Side-chain changes in a minibinder against a bacterial ATPase

The target is a bacterial ATPase, or possibly one domain of it: MIEISLEKRCLTIDRITGALAQAAYSRSAMKPELLTRLEQLAAPYAPLPSWSVHPNTIRALVRRYSEQSAFYPLEEMAQWLAYQRYGLFLLPGHQPLFYARTEHKTVCPNRSATAALGEACLGLVMQSLYHGRLLARPIGDYPDAVCAHPTDQTLYLGEAKATAAQTVDDIKRVIDSELPRFIPFVVAANALDNTPTKVLGLLVGTTILSSDQWHCAISEVQV

The starting design is a 64-residue minibinder: GMSEEERRDSEEHLRQLASFAYFLAKRLGKSEEQARAHAKKFFEFFGGEELLESFFEEIRRRER

Co-folded model of the target and the binder:
């Protein structure tokens, strides 16, 4: 079983913040003003009940939600974590599913495997916490997924970020740096057809702490 | 004051957002006219109205 701890924060934005996010994505001079604004609008993260998830559930979610070219992402991640523990002394006779760089350079996890597992965790959050049903995976790969609630007309835009080499605090900084790109998509979806449709942006950061202990930080963006 | 690089990045981002708005509308069952109106409204809101004609030409090309 994979144990997944969860925490969530909520961010309520307005039209002015949406326009600022669009400007800040392209213009680095606008980023400090946006970041100040977002710090004022964000509620702190609060813990949610943890999950215990069978690896086969994660494999099924990878197939449904991930567009990455990673055939065995759980096995690739396990091999990378073993490499981190043992360095250059991989066990003889094991077939490598991926390589970390082994020279005197920084060791990095397989990015496709890490991203695939992050996208699976996004799918788990959207399905299990928000009861969303996958509606689309947008052309251009951003956001990663669009889901709809089956009965109350809520639309969910989801974007996944993941790390195996960094901390939970590091993934939260990655989430913050992604908000300028992500927020305009939430605003665009919220403006659709002037019908009262609730739109939630779900920016989910997954930290793979070990082979069986993961963490998801959820940033919920509402207009 | 935007640099040329910042201008290109801004235009690419606006096209990506407009494309998302158009295809989301179509996915939710809106007519072609409604989807085009939503994308046009997006350019009016975020700017980049000069991109509108080339954007719809690209959409037409992809739908063939």
């Amino acid at each position: 079983m994979i144990e997944i701890s969860l925490e969530k924060r909520c961010l309520t934005i307005d039209r002015i913040t949406g326009a600022l996010a669009q400007a800040a994505y392209s213009r680095s001079a606008m980023k400090p003003e946006l970041l100040t604004r977002l710090e004022q609008l964000a509620a702190p993260y609060a813990p949610l009940p943890s999950w215990s998830v069978h690896p086969n559930t994660i494999r099924a979610l990878v197939r449904r939600y991930s567009e990455q070219s990673a055939f065995y992402p759980l096995e690739e991640m396990a091999q990378w974590l073993a490499y981190q523990r043992y360095g250059l002394f991989l066990l003889p006779g094991h077939q490598p599913l991926f390589y970390a760089r082994t020279e005197h350079k920084t060791v990095c996890p397989n990015r496709s495997a890490t991203a695939a597992l992050g996208e699976a965790c996004l799918g788990l959050v959207m399905q299990s916490l928000y009861h969303g049903r996958l509606l689309a995976r947008p052309i251009g790969d951003y956001p990663d997924a669009v889901c709809a609630h089956p009965t109350d007309q809520t639309l969910y835009l989801g974007e996944a970020k993941a790390t195996a080499a960094q901390t939970v605090d590091d993934i939260k900084r990655v989430i913050d740096s992604e908000l300028p790109r992500f927020i305009p998509f939430v605003v665009a979806a919220n403006a659709l057809d002037n019908t009262p449709t609730k739109v939630l942006g779900l920016l989910v950061g997954t930290t793979i702490l070990s082979s069986d202990q993961w963490h998801c930080a959820i940033s919920e963006v509402q207009v | 004051g935007m640099s040329e690089e910042e201008r290109r990045d801004s235009e690419e981002h606006l096209r990506q957002l407009a494309s998302f708005a158009y295809f989301l509308a179509k996915r939710l069952g809106k007519s072609e006219e409604q989807a085009r109106a939503h994308a046009k409204k997006f350019f009016e809101f975020f700017g980049g109205e000069e991109l509108l004609e080339s954007f719809f030409e690209e959409i037409r090309r992809r739908e063939r």

No experiment stands behind the structures or binding outcomes described here; all are computed predictions.

1. The Ala25→Met change seems to do nothing for predicted binding. In the starting design, our first reference, Ala25 sits on the binder's first helix and just grazes target Leu192. Methionine grazes target Ala189 instead, and binder His13 picks up target Pro184. The longer side chain apparently finds little to bury itself against, and alanine stays.

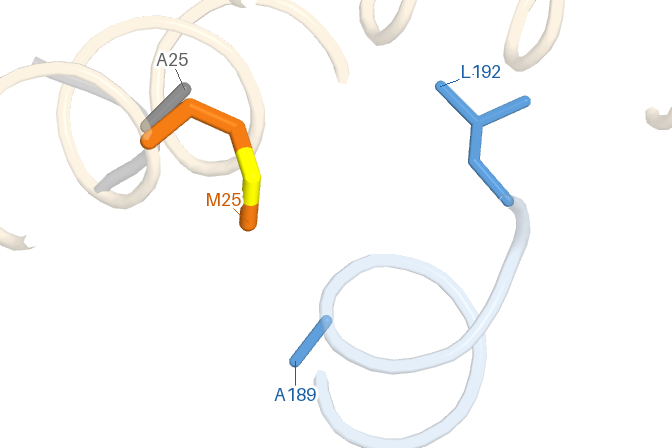
Ala25→Met, with the old side chain in gray, the new one in orange and target residues Ala189 and Leu192 in blue. Here and below, any dashes link polar atoms that lie close in one sampled model; the text follows the consensus of the predictions, so the two can differ.

2. Judged against the reference, the Phe20→Met mutant's predicted hold on the target is far looser. Phe20, on the first helix, lies among target Pro138, Pro143, Leu157 and Phe185, and with methionine there the binder can no longer be placed reliably. Prolines and aromatic rings are good partners for a flat ring, which a flexible chain probably cannot replace. Phe20 is retained.

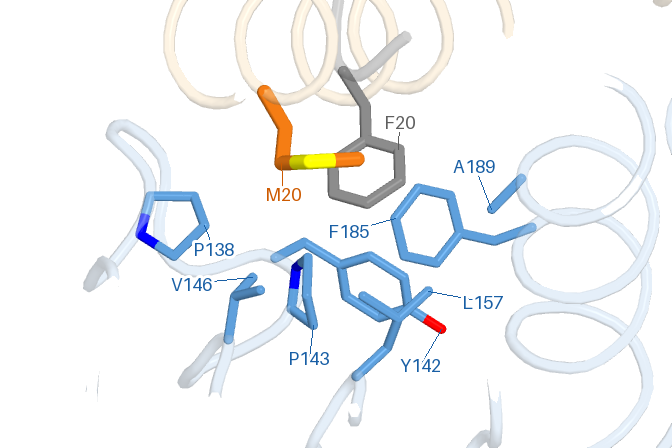
Phe20→Met, with target residues including Pro138, Pro143, Leu157 and Phe185.

3. The binder bearing Phe23→Trp is predicted to stick to the target better than the reference. Phenylalanine at this first-helix position makes no lasting contact, whereas tryptophan lies along target Ala136, Arg137, Pro138 and Ile139 and reaches Val146. The larger indole seems to span a gap that the phenyl ring cannot, outweighing the loss of binder Arg27's packing against target Leu135. This mutant becomes the reference.

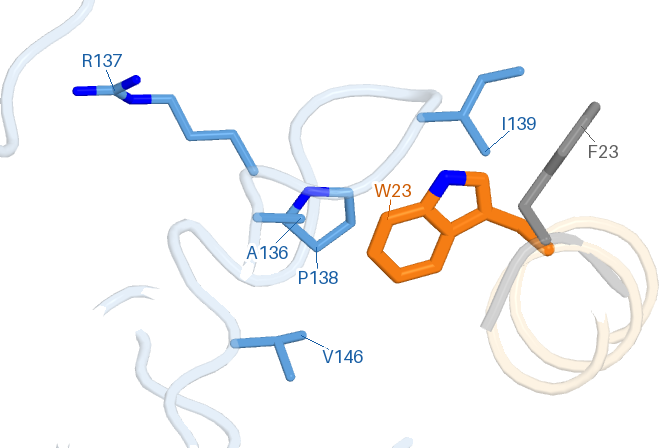
Phe23→Trp beside target Ala136, Arg137, Pro138, Ile139 and Val146.

4. If Phe20→His is introduced, the prediction is a severe loss of binding. The phenyl ring's contacts with the target prolines, Leu157 and Phe185 give way to a complex with no dependable arrangement. Histidine is flat and aromatic, but also smaller and more polar, so a ring alone appears insufficient. The reference stands.

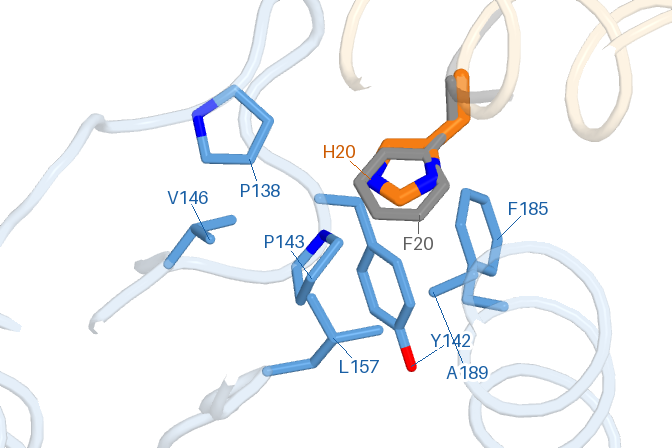
Phe20→His, with the surrounding target residues, among them Pro138, Tyr142, Pro143 and Phe185.

5. With Lys41→Asn/Phe46→Gln, the binder is expected to bind about as tightly as the reference. Both positions are on the second helix, and neither residue at 41 engages the target steadily. Gln46 gives up the phenylalanine's contacts with target Ala19, Gln22, Pro184 and Val187, and the first helix loses some packing too. New hydrogen bonds, from binder Ser10 to target Ser26 and from binder His13 and Gln16 to target Tyr25, may compensate. Neither change is kept.

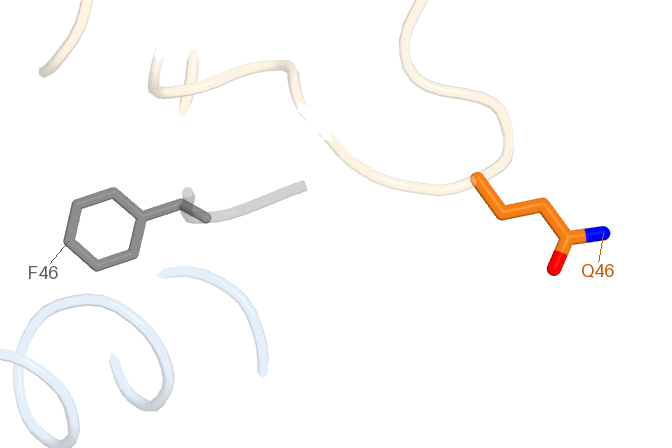
Phe46→Gln, with the old binder laid onto the new pose and no target residue near enough to draw.

6. The Ala25→Ser change seems to hurt predicted binding. Ala25 has no stable target contact in the current reference; serine brushes target Leu192, while binder Glu6 loses target Arg27. These contacts hardly explain the result, though serine's weaker preference for helices could contribute. Alanine stays.

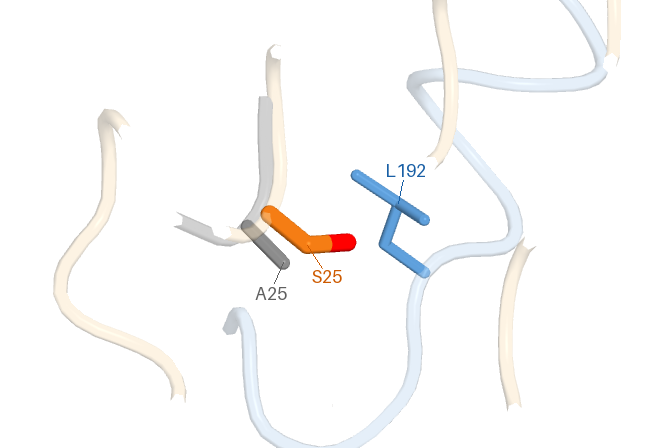
Ala25→Ser next to target Leu192.

7. Compared with the reference, the Phe20→Leu mutant has a much weaker computed grip. Leucine is hydrophobic and favors helices, yet once it replaces the ring between the target prolines and Phe185, no trustworthy binding mode emerges. The pocket probably selects for shape and size as well as greasiness, and the change is dropped.

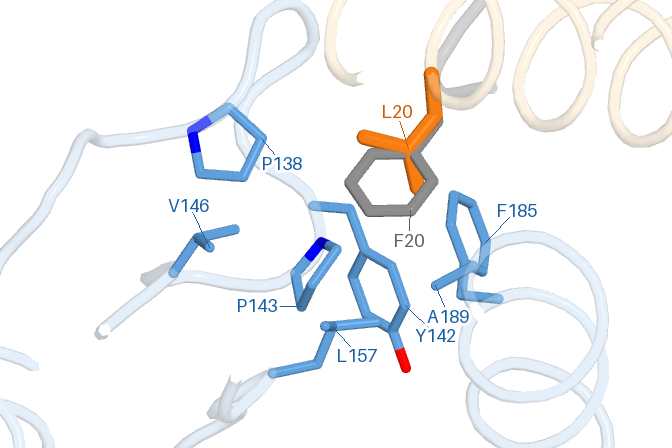
Phe20→Leu, with the mutant laid onto the earlier design's pose near target Pro138, Pro143, Leu157 and Phe185.

8. The binder bearing Arg27→Leu is predicted to stick about as well as the reference. Late in the first helix, Arg27 hydrogen-bonds to the backbone of target Leu135 and rests against Ala136. Leucine loses the bond but makes nonpolar contact with both residues. It looks like an even trade, and Arg27 remains.

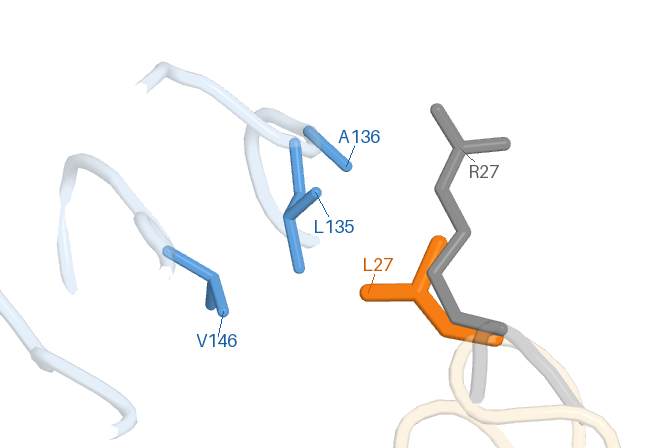
Arg27→Leu with target Leu135, Ala136 and Val146.

9. If Trp23→Leu/His38→Asn is introduced, the computed verdict is a large impairment. Leu23 keeps only a glancing touch on target Ile139 from the whole tryptophan patch, and binder Arg27 and Leu28 lose packing nearby. On the second helix, Asn38 still meets target Leu192 and exchanges a hydrogen bond to the Ala188 backbone for one to Asn194. The lost indole is the likelier cause, but this pair cannot establish that. Both changes are discarded.

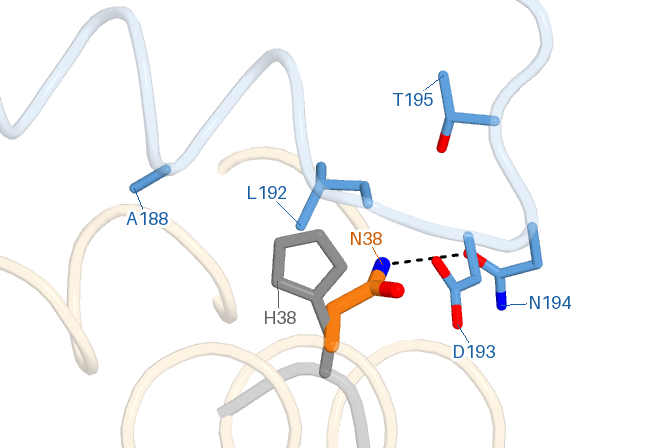
His38→Asn among target Ala188, Leu192, Asp193, Asn194 and Thr195.

10. With Leu17→Met/Phe20→Arg, the binder is expected to bind far less tightly. In the reference, Leu17 sits a turn from Phe20, against target Pro184 and Phe185; the mutant has no reliable placement from which to read contacts. Putting a charge into the nonpolar Phe20 pocket is plausibly costly, although the methionine's share is unknown. Neither is carried forward.

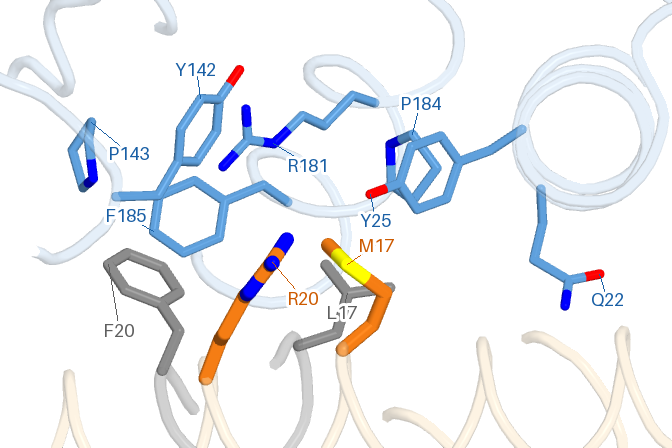
Leu17→Met/Phe20→Arg, with target residues including Tyr142, Pro143, Pro184 and Phe185.

11. The Gln16→Glu change seems to make no real difference to modelled binding. Gln16, on the first helix, only skims target Arg181 and Phe185, while glutamate forms a salt bridge with the arginine and settles against the ring. Such an ion pair often does little more than repay the cost of shedding water, which may be the case here. Gln16 stays.

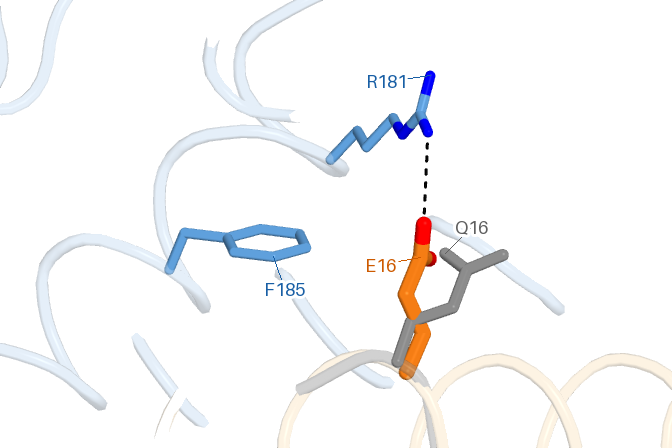
Gln16→Glu beside target Arg181 and Phe185.

12. Set against the reference, the Leu17→Lys/Phe45→Lys mutant's predicted hold is much looser. Lys17 still lies against target Pro184 and Phe185, but brings a charge to a nonpolar surface. On the second helix, Phe45 had rested on target Arg15, and Lys45 makes only marginal contact with that residue and Val187. Charge burial at 17 and repulsion at 45 could both contribute, and the pair is rejected.

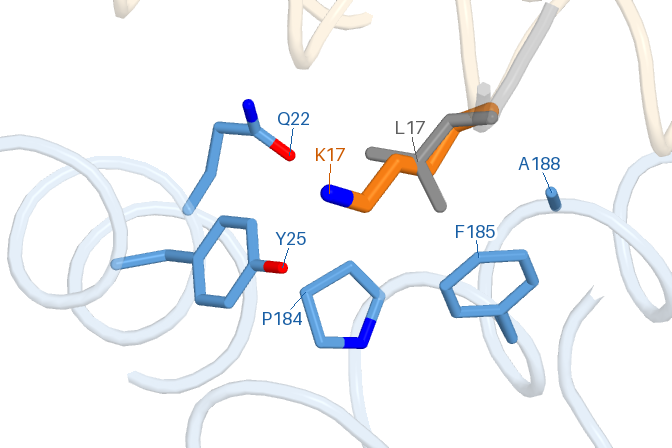
Leu17→Lys with target Gln22, Tyr25, Pro184, Phe185 and Ala188.

13. The binder bearing His13→Asn/Phe20→Arg is predicted to stick far worse than the reference. His13, on the first helix, normally contacts target Gln22, Tyr25 and Pro184, but this mutant cannot be positioned with any certainty. That matches every earlier replacement of Phe20, so suspicion falls on the arginine without clearing the asparagine. The reference is unchanged.

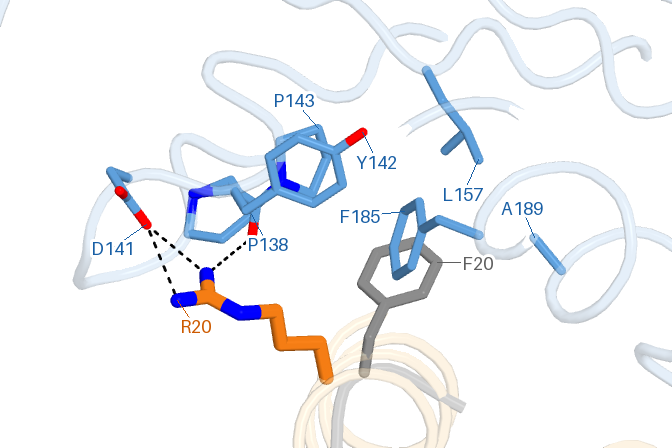
Phe20→Arg, with target residues including Pro138, Asp141, Tyr142, Leu157 and Phe185.

14. If Ser10→Phe is introduced, the forecast for binding is essentially no change. Ser10, early in the first helix, lightly touches target Gln22 and Ser26. The ring leans on Ser26, but binder Glu6, Leu14 and Phe46 lose their respective contacts with target Arg27, Gln22 and Val187. Gain and losses may cancel, and serine is kept.

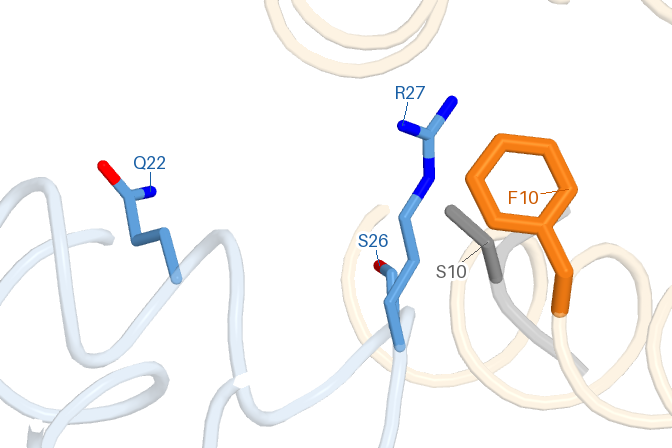
Ser10→Phe near target Gln22, Ser26 and Arg27.

15. With Trp23→Ile, the binder is expected to bind much less tightly. Isoleucine makes no persistent contact with the target stretch from Ala136 to Ile139 or with Val146. Binder Leu24 gains target Leu192, but Met2, Glu6 and Leu14 all lose contacts. Here position 23 changes alone, which supports the idea that it needs the indole's reach and breadth. Trp23 stays.

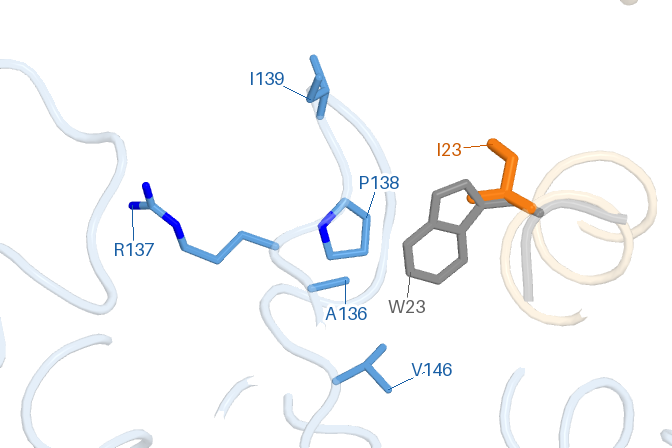
Trp23→Ile alongside target Ala136 through Ile139 and Val146.

16. The Leu17→Tyr change seems to leave predicted binding where it was. Tyrosine preserves the contacts with target Pro184 and Phe185, adds Tyr25 and hydrogen-bonds to the Arg181 backbone. Other contacts shift: binder Ser10 and His13 gain hydrogen bonds, Phe20 trades target Pro138 for Tyr142, and Trp23 loses target Arg137. The larger ring may fit at some expense to those anchors, and it is not adopted.

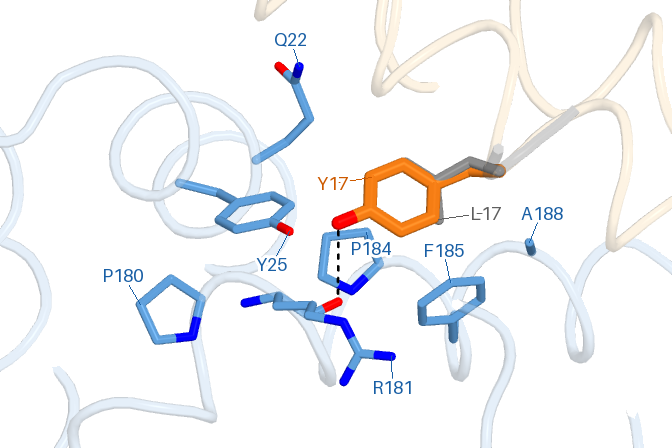
Leu17→Tyr, with target residues including Tyr25, Arg181, Pro184 and Phe185.

17. Judged against the reference, the Asp9→Val/Leu17→Ile mutant's modelled hold is firmer. Asp9, on the first helix, scarcely reaches target Ser26, whereas valine sits against both Tyr25 and Ser26. Ile17 meets target Pro184 and Phe185 as leucine did. Binder Glu6 gains target Ser26, and Ser10 and His13 form hydrogen bonds to target Gln22 and the Arg181 backbone, respectively. A nonpolar residue beside Tyr25 is an attractive explanation, but neither change is tested alone. Both enter the reference, joining Trp23.

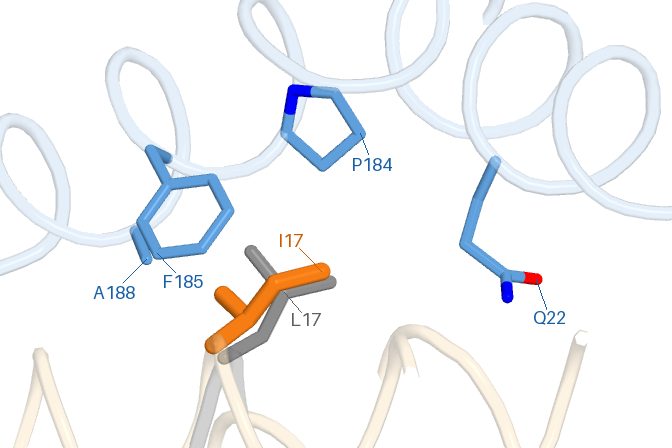
Leu17→Ile with target Gln22, Pro184, Phe185 and Ala188.

18. The binder bearing Ala21→Ile is predicted to stick better than this new reference. Ala21, on the first helix, only just reaches target Ala188; isoleucine fits against Ala188 and Ala189, probably filling space that these small residues leave open. Binder His38 moves its hydrogen bond from the backbone of target Ala188 to that of Asp193, and Lys30 gains one to the Thr195 backbone. Binder Leu24 and His38 give up target Ala189 and Ala191, respectively. The change is kept.

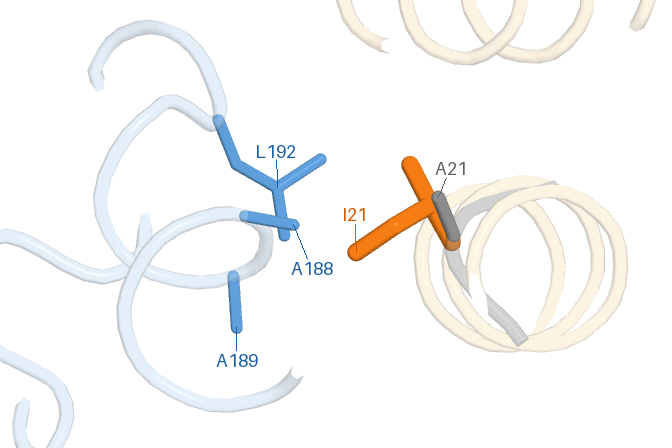
Ala21→Ile beside target Ala188, Ala189 and Leu192.

The best design overall carries Asp9→Val/Leu17→Ile/Ala21→Ile/Phe23→Trp. Its interface is modelled with confidence, and it is predicted to bind far better than the starting design.

Its sequence is: GMSEEERRVSEEHLRQIASFIYWLAKRLGKSEEQARAHAKKFFEFFGGEELLESFFEEIRRRER

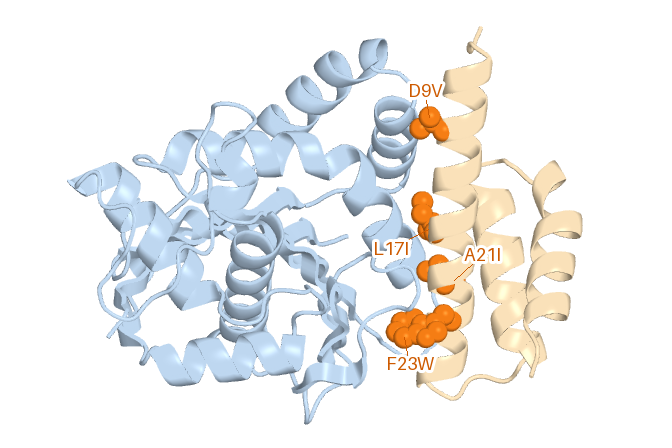
The whole final complex, with the target in pale blue, the binder in pale orange and the side chains that differ from the start as orange spheres.

For this target, the predictions favor a helix presenting well-fitted hydrophobic side chains. Binder position 20 wants phenylalanine, among target Pro138, Pro143, Leu157 and Phe185. Position 23 wants tryptophan to cover target Ala136 through Ile139, and position 21 does better with isoleucine than alanine against target Ala188 and Ala189. Val9 and Ile17 are favored as a pair, facing target Tyr25 and Phe185, respectively; position 17 also accommodates leucine or tyrosine.

Around this core, binder Arg27, Lys30 and His38 hydrogen-bond to the target backbone, and Phe45 and Phe46 cover target Arg15 and the surface near Ala19. Parts of this rim look tolerant: the changes tried at binder positions 10, 16, 27 and, together, 41 and 46 leave predicted binding about level, even when they add a salt bridge. The predictions argue against replacing Phe20, even with another hydrophobic or aromatic residue such as leucine or histidine, and against an aliphatic residue at 23, serine at 25, or lysines at 17 and 45 together.